# Reshaping a minibinder against a Priestia thermonuclease family protein

The target is a thermonuclease family protein from Priestia, or possibly one domain of it: MRIHVVRVIDGDTIEGEFFKKILEVEVRFKVHFRFMGIDAPEKTGETKPLGLASMEYLKQRIEGKKVKVKVLGKDKYGRWLAYVFFEGVNINDELVEKGYAIYRTY

The starting binder has 63 residues: GPKADVGILKAGDDPDDESSWIWVYLATFPEKDALKAIKAAIREVRKAYPDAAKLRVDVDMNN

Predicted structure:
Amino acid sequence: MRIHVVRVIDGDTIEGEFFKKILEVEVRFKVHFRFMGIDAPEKTGETKPLGLASMEYLKQRIEGKKVKVKVLGKDKYGRWLAYVFFEGVNINDELVEKGYAIYRTY
Amino acid sequence: GPKADVGILKAGDDPDDESSWIWVYLATFPEKDALKAIKAAIREVRKAYPDAAKLRVDVDMNN
Repeated sequence: MRIHVVRVIDGDTIEGEFFKKILEVEVRFKVHFRFMGIDAPEKTGETKPLGLASMEYLKQRIEGKKVKVKVLGKDKYGRWLAYVFFEGVNINDELVEKGYAIYRTY
Repeated sequence: GPKADVGILKAGDDPDDESSWIWVYLATFPEKDALKAIKAAIREVRKAYPDAAKLRVDVDMNN
């Protein structure tokens, strides 16, 4: 599905929006999307500089842009777990490849 | 478990604006419950404001 990136919350979480027509009314949905399969550094505490760098990279990359998401599920906080694609690039993988995130382990 | 809550907010910044806001809070419940709540809210707003030319609905799915 395609969404507009309203804001980047941190290095692996975004707020997106999409629209659906229901009973002839345009309904705007706002959803937190969590990047599936990766972890960015926390932007608070001891990893704050790295977490802020990851968040800032992601902001410059996709904030305010239209992206494609593939939703795989929801976490216990209600965030939609997704792979995020922009200009044909898997951004989940790009963040790891550029050193802004790591792949999750079990 | 969590359930959809629906609030109706009217845009207050322009007195000539006939738009209305509907808030639905979704946590971990099925999307069809949200859809039912949204439809019910739209019907109530149309009943309460039959002359409204425009209705806006925002659904905040954040926890």

The site centres on a target strand running from Val25 to His32. The binder's third strand pairs with it through backbone hydrogen bonds, while the binder's helix lies against the target's hydrophobic Ile22, Leu23, Val25, Val27 and Phe29.

All structures and binding outcomes here are computer predictions, not measurements. Each trial alters the best design so far, called the baseline, and is compared with it.

## Trial 1

Ile38→Glu replaces a helix residue resting on target Ile22, Val27 and Phe29. Val59→Met replaces a strand residue that touches target Phe29 and pairs with the backbone of Arg28 and Lys30. Under these changes, predicted binding is worse. The variant has no reliable placement on the target. Burying a carboxylate among hydrophobic residues is a likely cost, though the longer methionine may contribute.

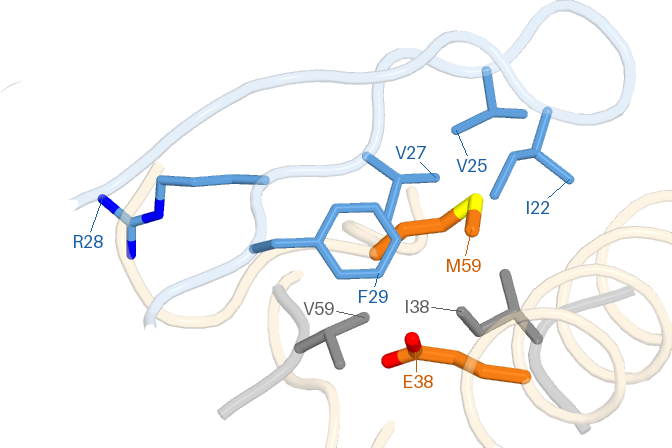
Val59→Met and Ile38→Glu, overlaid on the baseline pose, with old side chains gray, new ones orange, and target Ile22, Val25, Val27, Arg28 and Phe29 blue. Only one of the repeated predictions is pictured each time, with dashes for its possible hydrogen bonds; the description keeps to bonds found in a majority of the models.

## Trial 2

Val57→Gln alters a strand residue lying against target Val27. Asn62→Gln lengthens a loop residue hydrogen-bonded to target Glu15 and His32. Predicted affinity for this variant goes down. Its contacts are uncertain, but a polar amide may suit Val27 poorly, and the added methylene at position 62 could misalign hydrogen bonds.

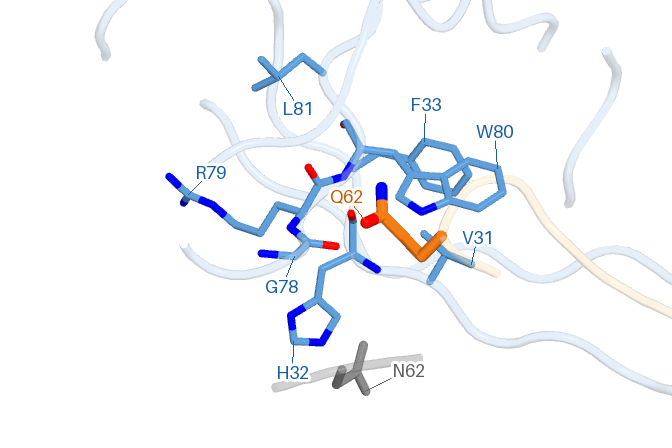
Asn62→Gln, overlaid on the baseline pose, near target Val31, His32, Gly78 and Trp80.

## Trial 3

Leu55→Lys changes a strand residue touching target Val25, and Asn63→His changes the terminal residue, which hydrogen-bonds to the backbone of target Tyr77. Given both, the binder is predicted to bind worse. No dependable complex emerges. Either a charge beside Val25 or a disturbed terminal hydrogen bond could be responsible.

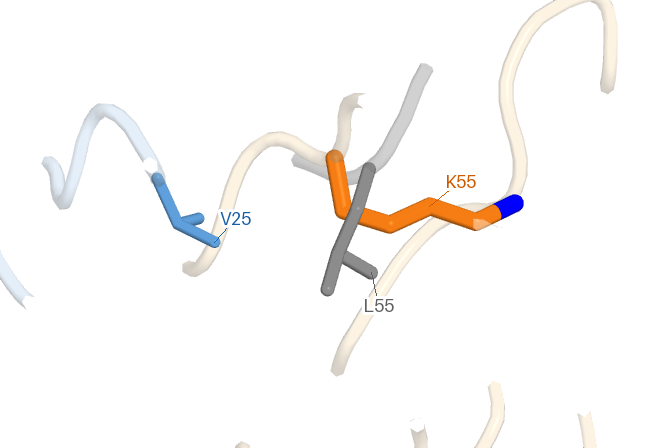
Leu55→Lys beside target Val25.

## Trial 4

Lys39→Phe replaces a helix residue lying on target Ile22 and Leu23, while Asn62→Gln again alters the partner of target Glu15 and His32. With this pair, the binder is expected to grip less well, and its position is unresolved. Gln62 is shared with trial 2, but neither trial separates its effect from that of the accompanying change.

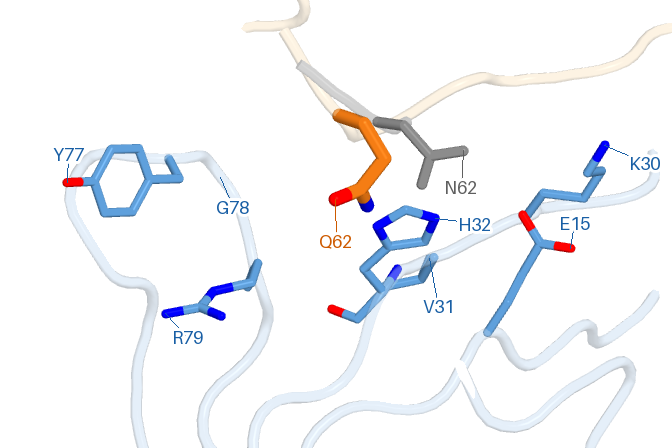
Asn62→Gln among target residues including Glu15, His32 and Gly78.

## Trial 5

Val57→Glu and Asp60→Asn both fall in the pairing strand, where the valine contacts target Val27 and the aspartate only grazes target Lys30. Under these changes, modelled binding is weaker. The new contacts cannot be assigned. As in trial 2, a polar group at position 57 may be a poor neighbour for Val27.

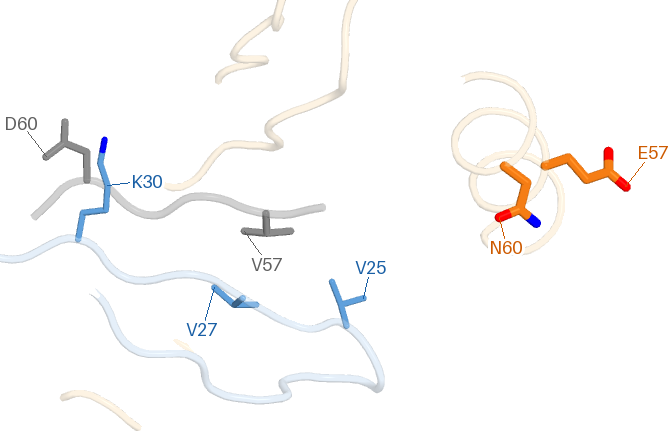
Val57→Glu and Asp60→Asn, overlaid on the baseline pose, with target Val25, Val27 and Lys30.

## Trial 6

Ile38→Trp enlarges the helix residue facing target Ile22, Val27 and Phe29. Met61→Leu shortens a loop residue touching target Phe29, Val31 and Trp80. Predicted affinity falls, and the model finds no convincing arrangement. Tryptophan may be too bulky for this patch, although leucine's shorter reach could also matter.

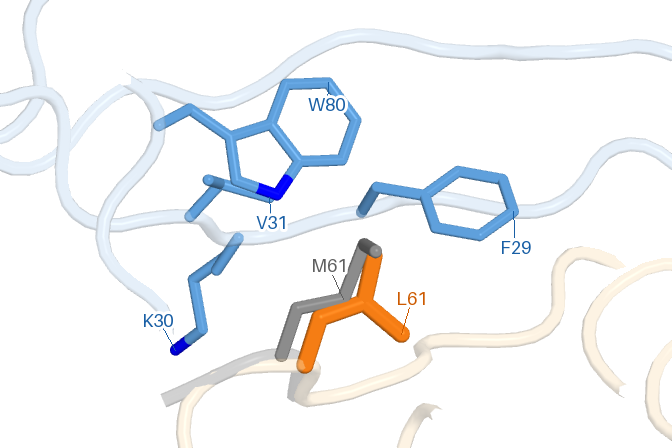
Met61→Leu with target Phe29, Lys30, Val31 and Trp80.

## Trial 7

Met61→Phe puts an aromatic ring at the same loop position, next to target Phe29, Val31 and Trp80. Given this change, the binder is expected to bind about as well, so methionine stays. The ring keeps those contacts, and the backbone bond to target Lys30 survives, suggesting room for either side chain. Elsewhere, binder Glu31 gains a salt bridge to target Lys74.

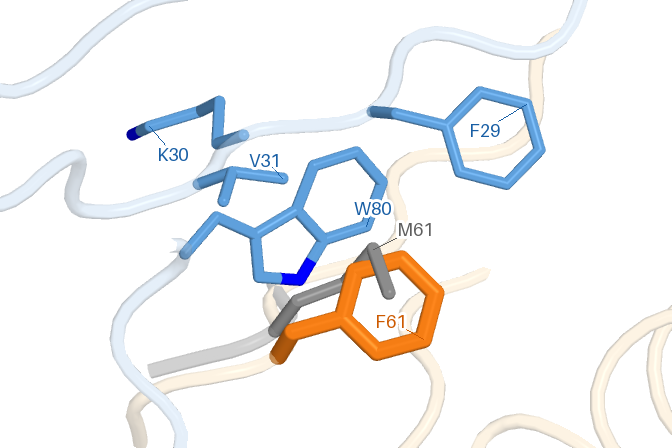
Met61→Phe with target Phe29, Lys30, Val31 and Trp80.

## Trial 8

Tyr49→His changes a loop residue that has no lasting contact with the target. With it, the binder is predicted to grip better, and this variant becomes the baseline. Histidine makes no steady contact either. The bridge from binder Glu31 to target Lys74 appears, but it also appears in trial 7 without a gain, so the contacts do not fully explain the improvement.

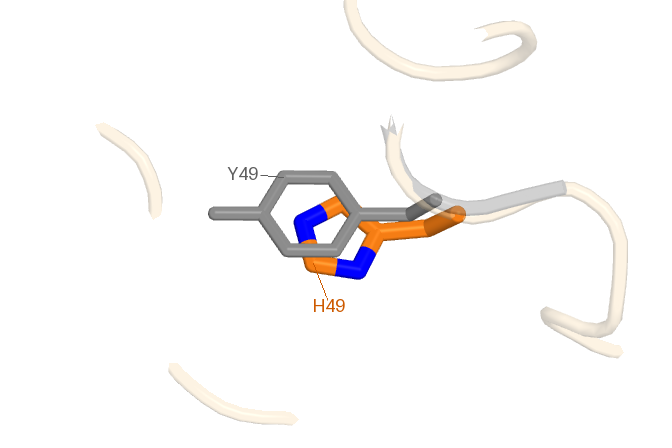
Tyr49→His, with no target residue near enough to draw.

## Trial 9

Ile42→Met alters a helix residue seated on target Ile22, Leu23 and Val25. Under this single change, predicted binding is far worse. The binder can no longer be placed with confidence. Since both residues are hydrophobic, the likely issue is shape: compact, branched isoleucine may fit where a longer, flexible chain does not.

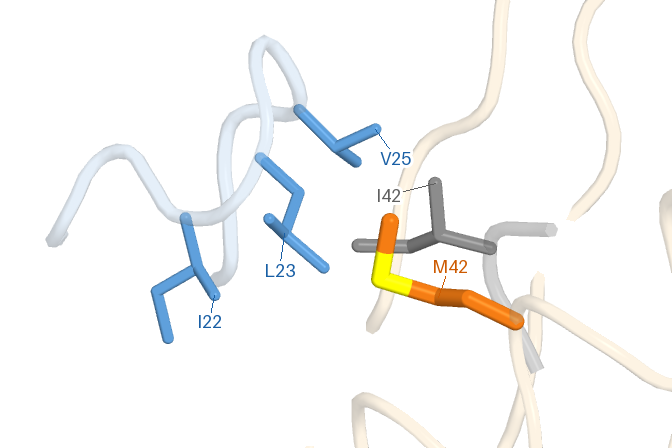
Ile42→Met with target Ile22, Leu23 and Val25.

## Trial 10

Asp51→Asn removes a charge from a loop position with no regular target partner. Predicted affinity stays about the same, and the change is not kept. Asparagine also stays out of the interface, so this charge probably matters little.

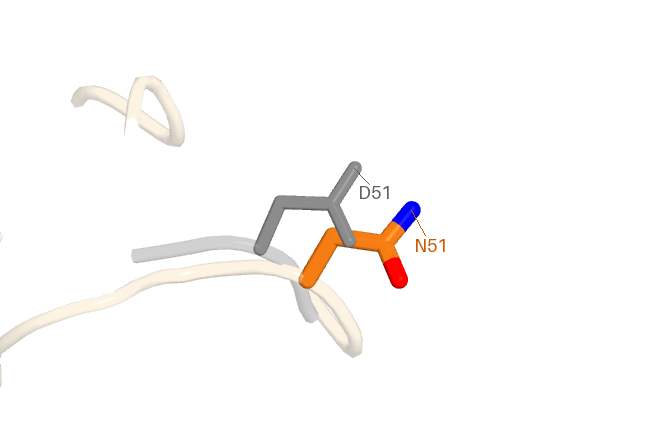
Asp51→Asn, with no target residue within drawing range.

## Trial 11

Ile38→Phe and Val57→His introduce rings at two positions that both touch target Val27, one from the helix and one from the strand. Given these changes, the binder is predicted to bind far worse. No trustworthy pose results. The rings may crowd the space where helix, strand and target meet, though their effects cannot be separated.

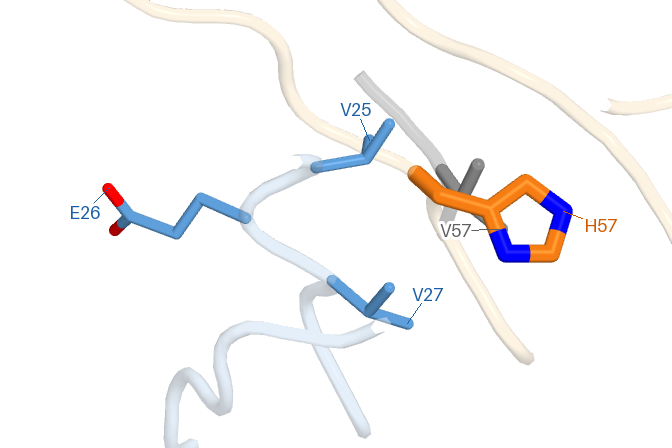
Val57→His with target Val25, Glu26 and Val27.

## Trial 12

Arg56→Lys changes a strand residue that only brushes target Val25 and Glu26. Met61→Phe replaces a residue now touching target Phe29 and Val31. With both, the modelled grip is weaker. Lysine just reaches Glu26, while phenylalanine keeps methionine's contacts and adds target Trp80. These contacts offer no clear explanation. Trial 7 casts suspicion on the lysine, but it uses a different baseline.

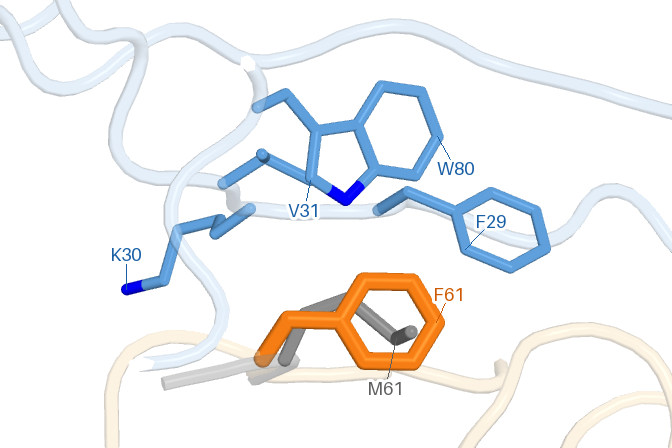
Met61→Phe beside target Phe29, Lys30, Val31 and Trp80.

## Trial 13

Leu26→Glu and Ala53→Val alter the binder's second and third strands, at positions without stable target contacts. Under these changes, predicted binding is far better, and both join His49 in the baseline. Neither new residue engages the target consistently, so direct contacts do not explain the gain. Valine's preference for strands might steady the fold, but either change could be responsible.

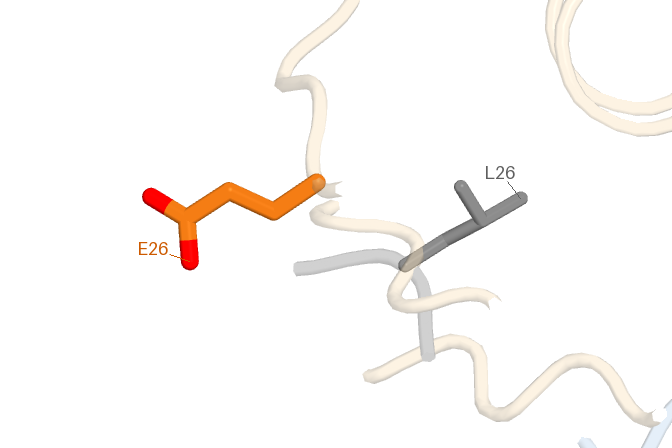
Leu26→Glu, with the earlier binder overlaid on the new pose and no target residue near enough to draw.

## Trial 14

Ile38→Met replaces the helix contact with target Ile22, Val27 and Phe29. Arg46→Thr shortens a helix residue hydrogen-bonded to the backbone of target Leu23. Predicted affinity goes down. Methionine retains Ile22 and Phe29 but loses Val27, and threonine, probably too short, makes no bond to Leu23. Either loss could loosen the helix's hold.

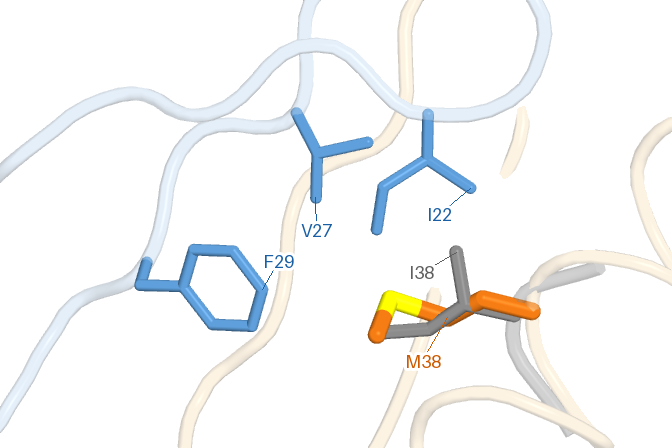
Ile38→Met with target Ile22, Val27 and Phe29.

## Trial 15

Glu31→Tyr replaces the loop residue salt-bridged to target Lys74, and Ile42→Phe enlarges the residue on target Ile22, Leu23 and Val25. Given both, the binder is expected to bind far worse. Tyrosine instead hydrogen-bonds to the backbone of target Gly78, and phenylalanine lies on target Glu24 and Val25. Binder Ile38 and Lys39 both lose target Ile22, suggesting a displaced helix. A new salt bridge from binder Glu18 to target Arg28 apparently cannot compensate.

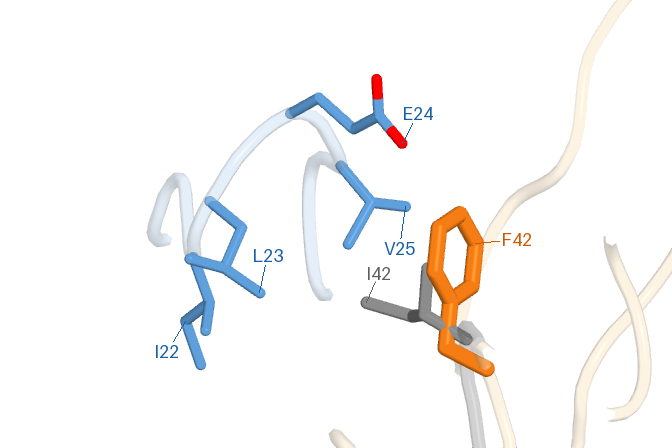
Ile42→Phe with target Ile22, Leu23, Glu24 and Val25.

## Trial 16

Glu31→Tyr now comes alone, replacing the partner of target Lys74. With it, the binder is predicted to grip far less well. Tyrosine again bonds to the backbone of target Gly78, while binder Asn62 loses its own bond there and binder Leu35 leaves target Ile22. This change is thus sufficient for a large loss, probably because the neutral ring cannot replace the charge pair.

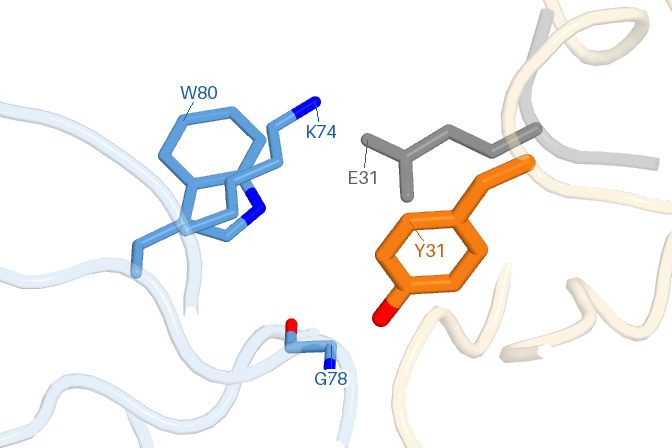
Glu31→Tyr with target Lys74, Gly78 and Trp80.

## Trial 17

Glu31→Arg reverses the charge facing target Lys74, and Leu55→Ile reshapes the residue touching target Val25. Under these changes, computed binding is far worse. Isoleucine still meets Val25, but arginine turns to target Gly78, and binder Met61 loses target Phe29. As with tyrosine, the missing salt bridge is the likeliest cause, although isoleucine's share is untested.

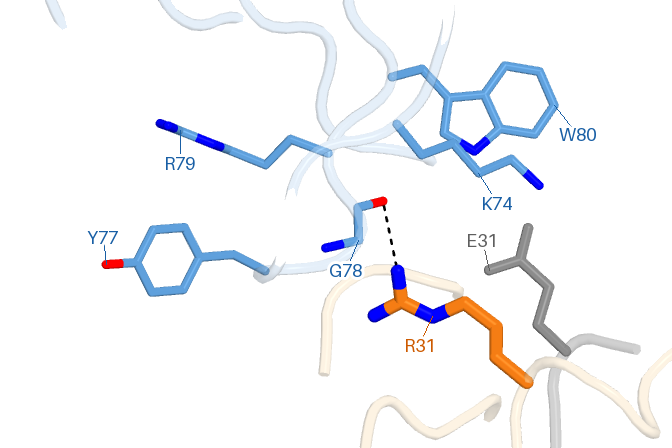
Glu31→Arg with target Lys74, Tyr77, Gly78, Arg79 and Trp80.

## Trial 18

Ile42→Tyr places a ring where isoleucine meets target Ile22, Leu23 and Val25. Predicted affinity drops sharply. Tyrosine gains a hydrogen bond to target Glu24 but loses Ile22. Binder Arg46 also loses its bond to target Leu23, and binder Leu55 leaves target Val25. Together with the methionine and phenylalanine variants, this suggests that position 42 depends on isoleucine's compact shape.

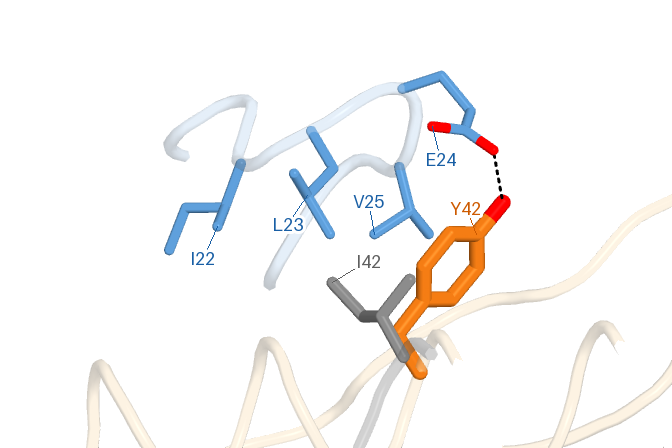
Ile42→Tyr with target Ile22, Leu23, Glu24 and Val25.

## The final design and what the target favors

The best design is that of trial 13, which carries Leu26→Glu, Tyr49→His and Ala53→Val. Its interface is modelled with confidence, and it is predicted to bind far better than the starting binder.

Its sequence is: GPKADVGILKAGDDPDDESSWIWVYEATFPEKDALKAIKAAIREVRKAHPDAVKLRVDVDMNN

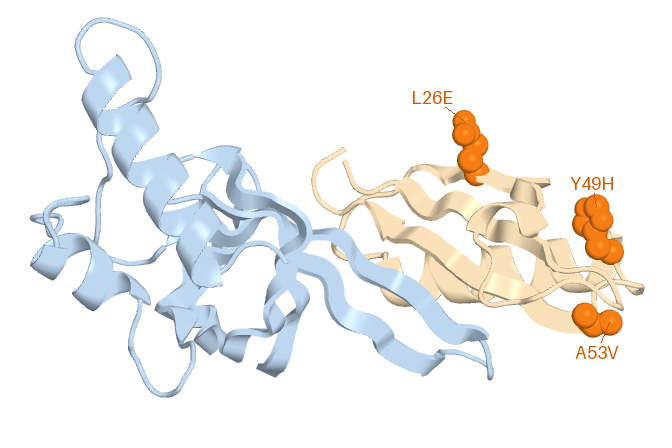
The final complex, with the target pale blue, the binder pale orange and side chains that differ from the start shown as orange spheres.

The predictions favor a binder strand whose Val57 and Val59 pair with the backbone of target Glu26, Arg28 and Lys30. Hydrophobic side chains at binder positions 55, 57, 59 and 61 cover target Val25, Val27, Phe29 and Val31, with methionine at 61 or, in one background, phenylalanine. Binder Asp58 pairs with target Arg28, and binder Asn62 bonds to the backbone of target His32 and Gly78.

On the helix, the predictions favor isoleucine at positions 38 and 42, facing the patch around target Ile22, and an arginine at 46 to reach the backbone of target Leu23. At binder position 31 they favor glutamate, opposite target Lys74. The evidence is firmest for positions 31 and 42, where single changes cause large predicted losses.

The predictions disfavor rings or methionine at 42 and loss of the negative charge at 31. Paired changes also argue, less directly, against bulk or charge at 38 and polar residues at 55 and 57. Every retained change lies outside the steady interface, so the predictions favor preserving these contacts while exploring the binder positions that do not touch the target.